# Editing a minibinder against a Chitinophagaceae protein

The target is a putative nucleic acid-binding protein from Chitinophagaceae, possibly a single domain of it. No measurement enters this account; every structure and outcome is a computed prediction.

Target sequence: MKVFLDINIVLDFLLKRPSFDDEAMDIFKLLYKKEIDGYLSAVSYTQIGYYLQKYVGKPAAKEILRDLNKLFTTVTVDNRVLEEALDSAIKDFDDAVQYASALSVSNLYCIITRDKKDFKSSQIIIQSPKEFINAFNH

Starting design: MKKIKFDEEFLKNNPKDREKFLKLLDENVDEAKTKEELAELMIYAFLGLLRLIANNDDEDEIEYFYEKLKKIIKKIEKKLKK

In silico complex, binder last:
């Protein structure tokens, strides 16, 4: 089962942001057990690294990015993905790049995000962490 | 605050490094004097968990580490509220 994670799910987990929930931890457990195949856009890594280095410095942030790259399949962002993002009805360009990245993943089950409105009119199933974990268990 | 490091070798394959990390984190929590320090230690706790998950194949060892880490996280949460 292939799932694409919104960067904010990863940031909420790593930084224990107020939006963090126990279902985010359950998703990371499924990733390490290899029960799901997790996908991240390549551009999410630059943004995650930017936030991490503020707290732990550049060397530690690089090691954590290396760890994420072991847990996830990274989606490349080429000219095709960028053109889809530029042509997208999604107004936030970072979200548009994430959505276009998700479209390039064959047989993707869903995008996991807490902000469904960012991905409205999606051709892909959009689920919160709670919705995904509830559906996965039944 | 005593320095917590995430290099390529740290937490990777050595149970002693995991116990050392937990001890160091707990000591830093006890010594923390500000909410900024406590928030930073919470981040280190979750980064340590990610590092373990990414570099360890043993489910039982991951669960063992996580259960001990949860106690430290609860201690941080209590200090942040007071």
């Amino acid at each position: 089962m292939k799932v694409f994670l919104d960067i904010n799910i990863v940031l909420d987990f790593l930084l224990k942001r107020p939006s963090f929930d126990d279902e985010a931890m359950d998703i990371f457990k499924l990733l390490y057990k290899k029960e799901i195949d997790g996908y991240l856009s390549a551009v999410s890594y630059t943004q995650i690294g930017y936030y991490l280095q503020k707290y732990v410095g550049k060397p530690a942030a690089k090691e954590i990015l290396r760890d994420l790259n072991k847990l996830f399949t990274t989606v490349t962002v080429d000219n095709r993905v960028l053109e889809e993002a530029l042509d997208s009805a999604i107004k936030d360009f970072d979200d548009a790049v994430q959505y276009a990245s998700a479209l390039s993943v064959s047989n993707l089950y869903c995008i996991i995000t807490r902000d469904k409105k960012d991905f409205k009119s999606s051709q892909i199933i959009i689920q919160s962490p709670k919705e995904f974990i509830n559906a996965f268990n039944h | 605050m005593k320095k917590i490091k995430f290099d390529e070798e740290f937490l990777k394959n050595n149970p002693k490094d995991r116990e050392k990390f937990l001890k160091l984190l707990d000591e830093n929590v006890d010594e923390a004097k500000t909410k900024e320090e406590l928030a930073e230690l919470m981040i280190y706790a979750f980064l340590g968990l990610l590092r373990l998950i990414a570099n360890n194949d043993d489910e039982d060892e991951i669960e063992y580490f996580y259960e001990k880490l949860k106690k430290i996280i609860k201690k941080i949460e209590k200090k942040l509220k007071k």

The 82-residue starting design lays its second helix across a largely helical target surface. Binder Ile43, Phe46, Leu47 and Leu50 meet a hydrophobic stretch that includes target Phe13, Leu14, Leu15, Leu52 and Ile64, while binder Arg51 pairs with target Glu63 and Asp67. The binder's third helix runs past target Met25, Lys29, Tyr32 and Lys33. This design is the first lead, and each new design is built from the current lead and compared with it.

Design 1. I43F/I53D edits the second helix, where Ile43 rests against target Leu15 and Tyr55, and Ile53 against target Tyr32 and Leu71. Computed binding goes down sharply, and no reliable placement is found. A carboxylate probably suits that nonpolar patch poorly, although the bulkier phenylalanine may also contribute.

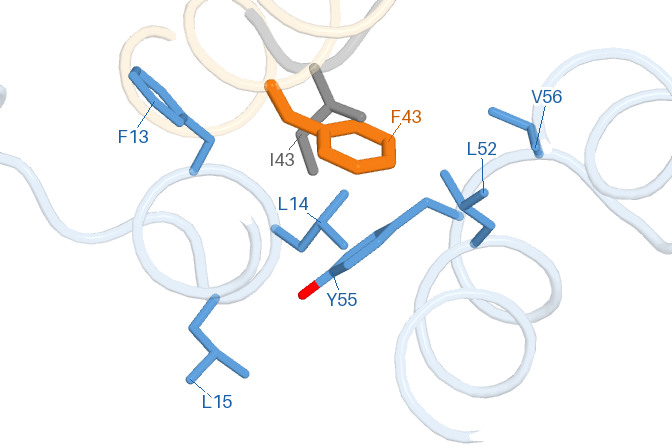
I43F near target Leu15, Leu52, Tyr55 and Val56, with the old side chain gray, the new one orange and target residues blue. Dashes in these pictures mark polar contacts in a single prediction; the text follows the consensus of the predictions, so the two can differ.

Design 2. E63Q/E77T replaces two third-helix glutamates: Glu63 forms a salt bridge with target Lys29, and Glu77 grazes target Lys16. Computed binding goes down a long way. Gln63 only brushes Lys29, Thr77 makes no lasting contact, and binder Phe6 leaves target Ala60. Removing negative charge beside target lysines is a plausible cause.

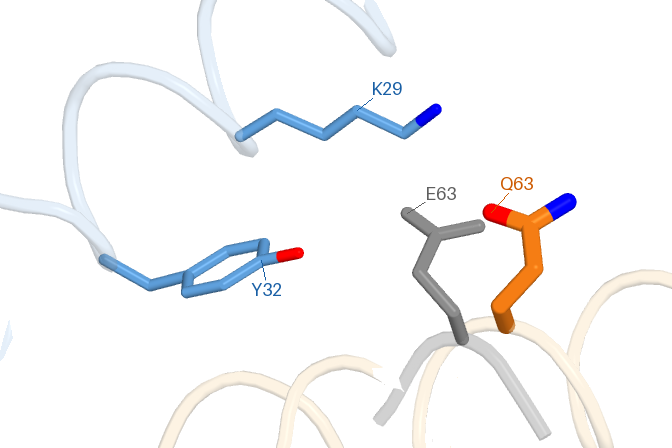
E63Q with target Lys29 and Tyr32.

Design 3. Y44H/R51K changes the second helix at Tyr44, which covers target Val56, and Arg51, which bridges to target Glu63 and Asp67. The result is a large drop in computed binding, with no dependable pose. Lysine keeps the charge but lacks arginine's broad hydrogen-bonding group, and histidine offers less nonpolar surface than tyrosine. Either could matter.

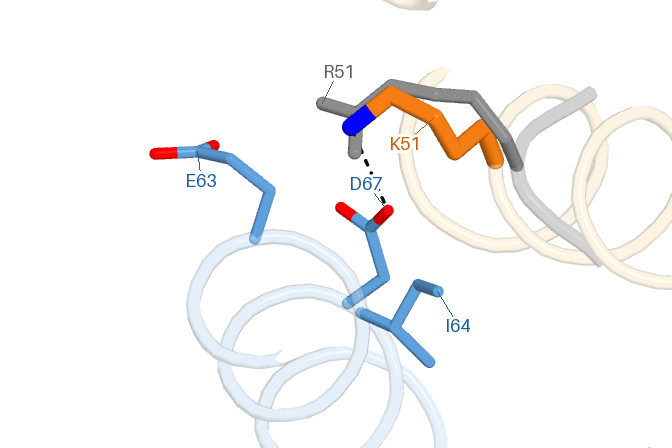
R51K with target Glu63, Ile64 and Asp67.

Design 4. In E8D/E40N/L47M/E59H, binder Glu8 and Glu40 start out just reaching target Glu63 and Tyr55, respectively. Leu47 sits among target Leu14, Leu52, Val56 and Ile64, and Glu59 pairs with target Lys33. Computed binding is essentially unchanged, so the lead stays. Met47 retains Val56 and Ile64, while His59 lies against target Tyr32 and Lys33 without a salt bridge. Binder Phe46 gains target Leu14 and binder Leu50 gains target Phe13, perhaps offsetting the losses.

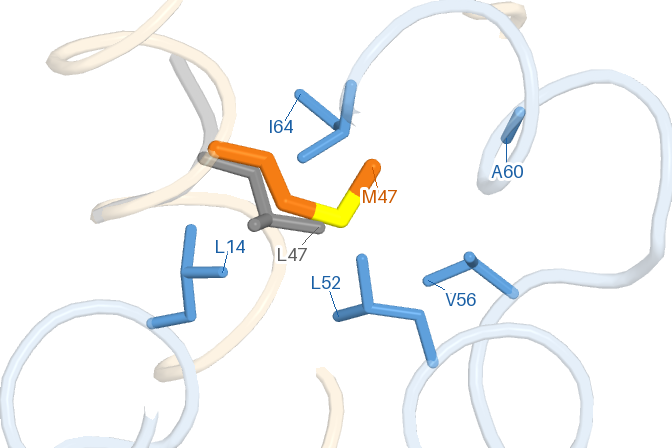
L47M among target Leu14, Leu52, Val56 and Ile64.

Design 5. M42N/Y44H/R51Y/E63R alters binder Met42, which leans on target Lys16, Tyr44 over target Val56, and the salt-bridging Arg51 and Glu63. Computed binding goes down steeply and the placement becomes uncertain. Tyrosine cannot supply the positive charge that met the target's acids, and Arg63 would face target Lys29 with like charge. Both are reasonable suspects, but neither is isolated.

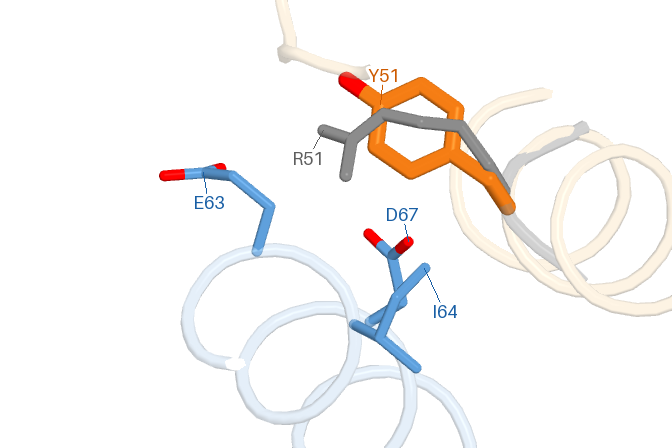
R51Y, overlaid on the lead's pose, with target Glu63, Ile64 and Asp67.

Design 6. F6L/E8L/I43M/A54I spans the early loop and second helix. Binder Phe6 touches target Ala60, Glu8 skims target Glu63, Ile43 meets target Leu15 and Tyr55, and Ala54 faces target Asp67 and Leu71. Computed binding goes far down, leaving no trustworthy pose. Every replacement is hydrophobic, which suggests that shape matters as well as nonpolar character.

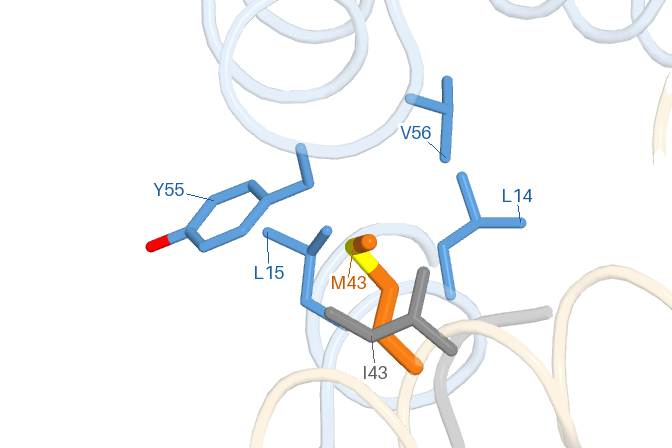
I43M with target Leu14, Leu15, Tyr55 and Val56.

Design 7. E8K/N55Q reverses the charge of loop residue Glu8, at the margin of target Glu63, and lengthens Asn55, which hydrogen-bonds to target Asp67 and Lys70 from the second helix. Computed binding goes down. Lys8 forms no salt bridge, and Gln55 keeps only faint contact with its partners. The extra methylene probably moves the amide out of position.

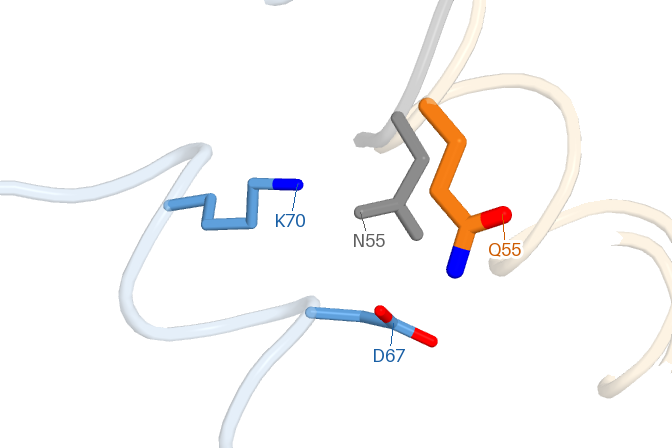
N55Q with target Asp67 and Lys70.

Design 8. I53M/I73V edits Ile53, against target Tyr32 and Leu71, and third-helix Ile73, which has no consistent target contact. Computed binding goes up substantially, and both edits pass into the current lead. Met53 lies against target Phe28 and Tyr32, and Val73 meets target Phe20. Binder Met42 and Phe46 trade target Lys16 for Pro18, and binder Tyr44 hydrogen-bonds to the backbone of target Tyr55. A flexible methionine and a smaller valine may let the helices settle against the target's aromatic rings, though their shares cannot be separated.

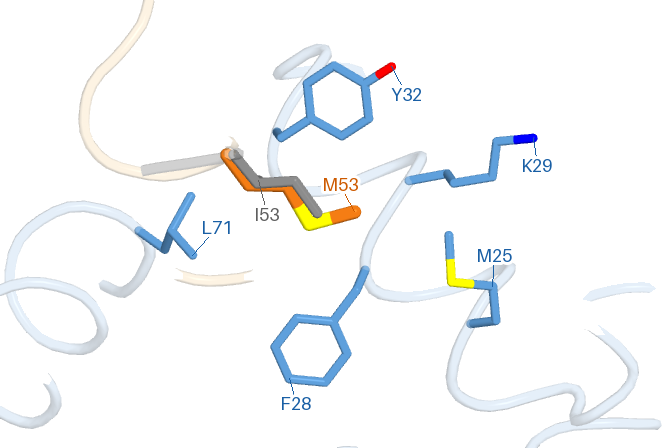
I53M with target Phe28, Tyr32 and Leu71.

Design 9. F46Y/L49W enlarges two second-helix residues: Phe46, against target Phe13, Pro18, Ser19 and Phe20, and Leu49, against target Met25. Computed binding goes down heavily. Tyr46 keeps Phe20 and reaches Met25 but loses its other partners. Trp49 spreads over target Phe13, Met25 and Lys29, while binder Leu50 loses target Leu14. The added bulk seems to displace neighboring contacts.

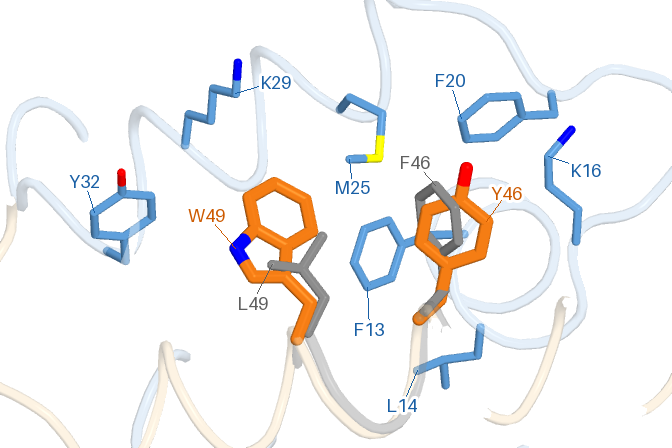
F46Y and L49W with target Phe13, Phe20, Met25 and Lys29.

Design 10. F6L/A54P replaces loop residue Phe6, on target Ala60, and helical Ala54, on target Asp67 and Leu71. A steep fall in computed binding follows. The binder shifts, leaving Leu6 and Pro54 only marginal contact with target Val56 and Tyr32, respectively. Binder Phe46 finds target Val10 and Phe28, but Ile43 loses target Leu15 and Tyr44 loses its hydrogen bond. Proline may distort the helix, and the missing ring at position 6 could add to the cost.

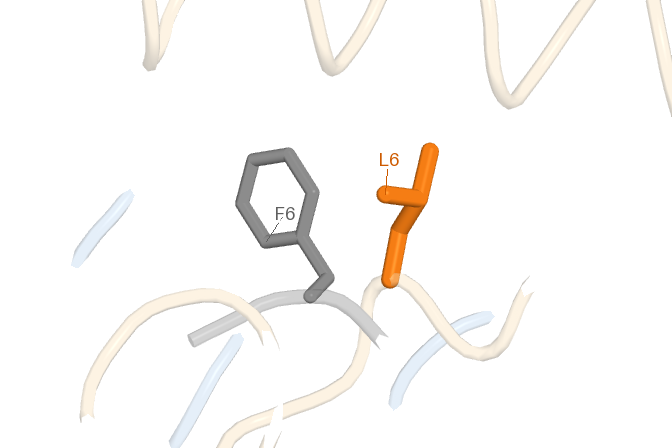
F6L, with the previous binder overlaid on the new pose and no target residue near enough to draw.

Design 11. E8D/V73P shortens binder Glu8, close to the like charge of target Glu63, and replaces Val73, against target Phe20. Computed binding goes down. Asp8 stays peripheral, Pro73 loses Phe20, and binder Met42 and Phe46 both release target Pro18. Since E8D was part of the neutral design 4, proline in the third helix is the likelier cause.

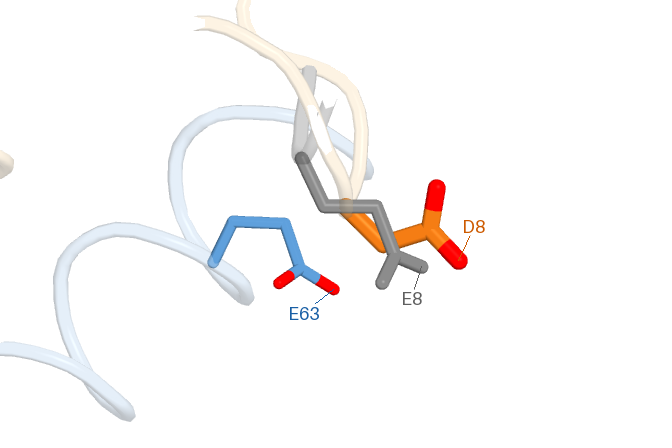
E8D beside target Glu63.

Design 12. F6M/L50A edits Phe6, on target Ala60, and second-helix Leu50, nestled among target Leu14, Phe28, Asp67, Leu68 and Leu71. Computed binding goes down by a wide margin. Both new side chains make only glancing contacts. Alanine probably leaves a hydrophobic hollow unfilled, although the loss of Phe6 again complicates the reading.

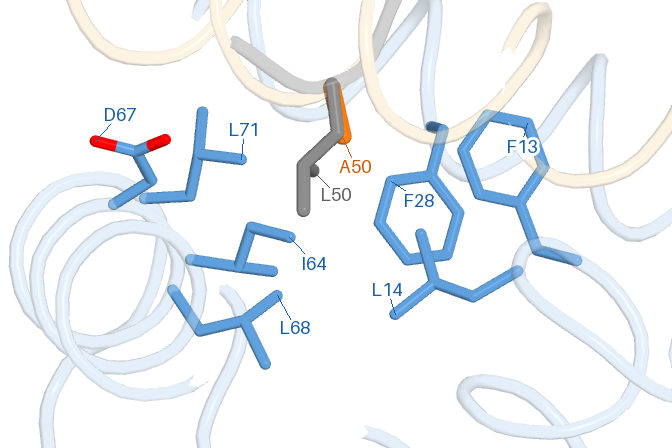
L50A among target Leu14, Phe28, Asp67, Leu68 and Leu71.

Design 13. R51N/A54D changes binder Arg51, paired with target Glu63 and Asp67, and Ala54, a turn away beside target Asp67 and Leu71. Computed binding goes down greatly, and the model cannot settle on a pose. Removing a positive charge and adding a negative one beside these acids likely turns attraction into repulsion.

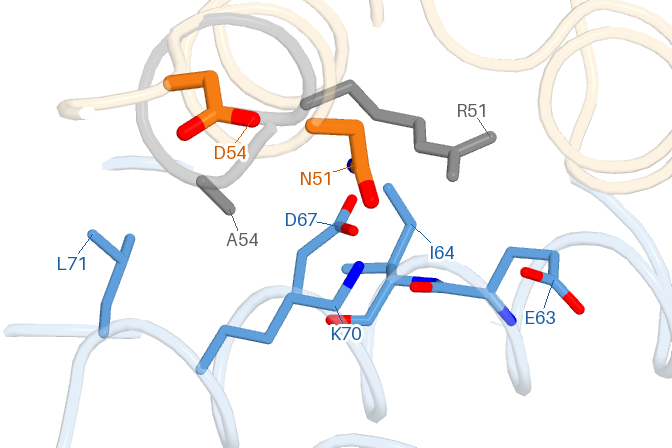
R51N and A54D, overlaid on the lead's pose, with target Glu63, Asp67 and Leu71.

Design 14. E40D/L49R/L50F/R51T runs along the second helix. Glu40 grazes target Tyr55, Leu49 touches target Met25, Leu50 fills the hollow by target Leu68, and Arg51 holds the acidic pair. The drop in computed binding is large, with no credible placement. Lost salt bridges, a charge beside Met25 and a rigid ring in the hollow could each be responsible.

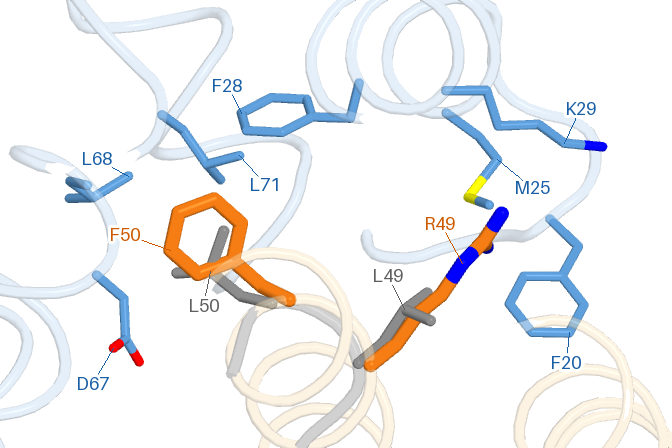
L50F and L49R, overlaid on the lead's pose, with target Met25, Phe28, Leu68 and Leu71.

Design 15. M42N/F46S/L47G/A54L reworks the second helix. Met42 touches target Pro18, Phe46 covers target Phe13 and the Pro18 to Phe20 loop, Leu47 meets target Leu14, Leu52 and Ile64, and Ala54 faces target Asp67 and Leu71. Computed binding goes up, and this becomes the current lead with all four edits.

The binder shifts position. Asn42 hydrogen-bonds to the backbone of target Leu15, and Ser46 to the backbones of target Phe13 and Leu14 as well as to Lys16. Gly47 makes little contact, and Leu54 keeps alanine's partners. Binder Ile43 gains target Leu52, while Leu50 gives up target Leu14 and Phe28 and Tyr44 loses its hydrogen bond. Smaller side chains plausibly let the helix approach the target backbone. M42N also appeared in design 5, where computed binding fell, so the gain is best assigned to the combination.

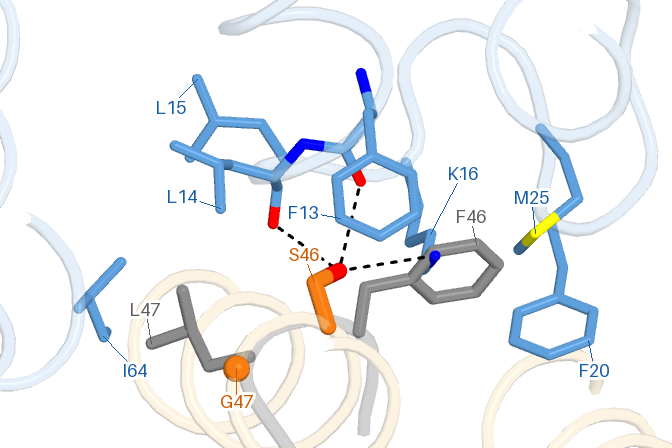
F46S and L47G with target Phe13, Leu14, Leu15, Lys16 and Ile64.

Design 16. E40A/E77Q removes two binder acids. Glu40 now lies on target Tyr55, and Glu77 touches target Ser19 and hydrogen-bonds to the backbone of target Phe20. Computed binding holds about level, and neither edit is kept. Ala40 still meets Tyr55, and Gln77 bonds to the backbone of target Lys16 instead. Neither charge appears essential in this pose.

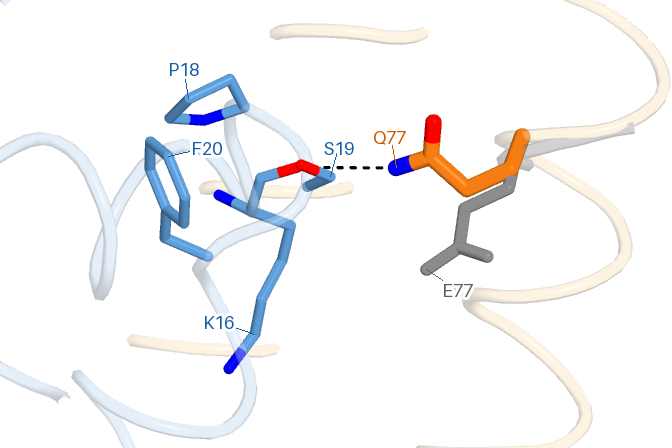
E77Q with target Lys16, Pro18, Ser19 and Phe20.

Design 17. A39I/E77Q enlarges second-helix Ala39, against target Tyr55, and again replaces Glu77 beside target Ser19 and Phe20. There is no real change in computed binding, and the lead stands. Ile39 finds no new partner, while Gln77 bonds to the backbone of target Lys16 and touches Pro18. These edge positions seem to accept alternative contacts without benefit.

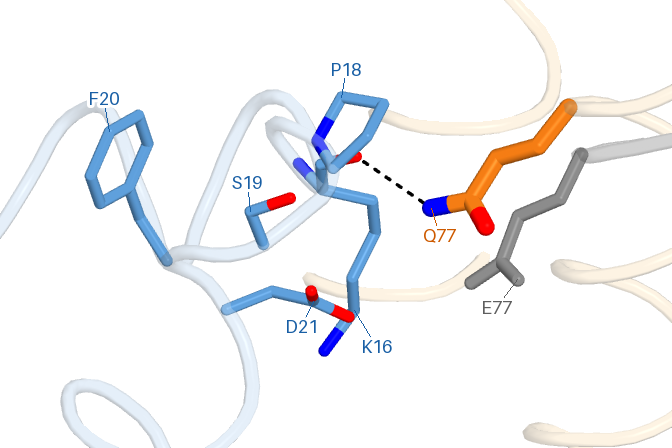
E77Q beside target Lys16, Pro18, Ser19, Phe20 and Asp21.

The best overall is design 15, carrying M42N/F46S/L47G/I53M/A54L/I73V. Its computed binding is far above that of the start, and its interface is predicted with confidence.

Final design: MKKIKFDEEFLKNNPKDREKFLKLLDENVDEAKTKEELAELNIYASGGLLRLMLNNDDEDEIEYFYEKLKKIVKKIEKKLKK

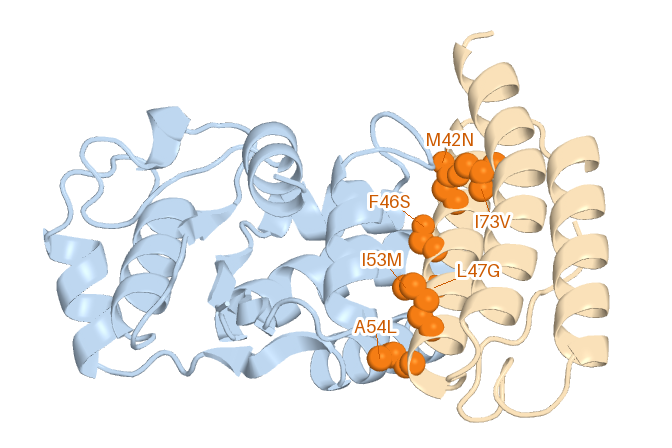
The final complex, with the target pale blue, the binder pale orange and side chains that differ from the start as orange spheres.

The predictions favor a second helix with aliphatic anchors: Ile43 against target Leu15, Leu52, Tyr55 and Val56, Leu50 against target Phe13 and Leu68, and Leu54 against target Leu71. They favor Arg51 opposite target Glu63 and Asp67; every design replacing it loses computed binding, though always with other edits present. The same holds for binder Phe6 near target Ala60.

Beside target Phe13 to Lys16, the preferred combination has small hydrogen-bonding residues at binder positions 42 and 46, with glycine at 47. Target Tyr32 and Phe20 are well served by nonpolar partners, here Met53 and Val73. Binder positions 39, 40 and 77 appear more permissive in the final pose. The predictions argue against proline in the contacting helices, acids at binder positions 53 or 54, enlarging 46 and 49 together, and cutting Leu50 back to alanine.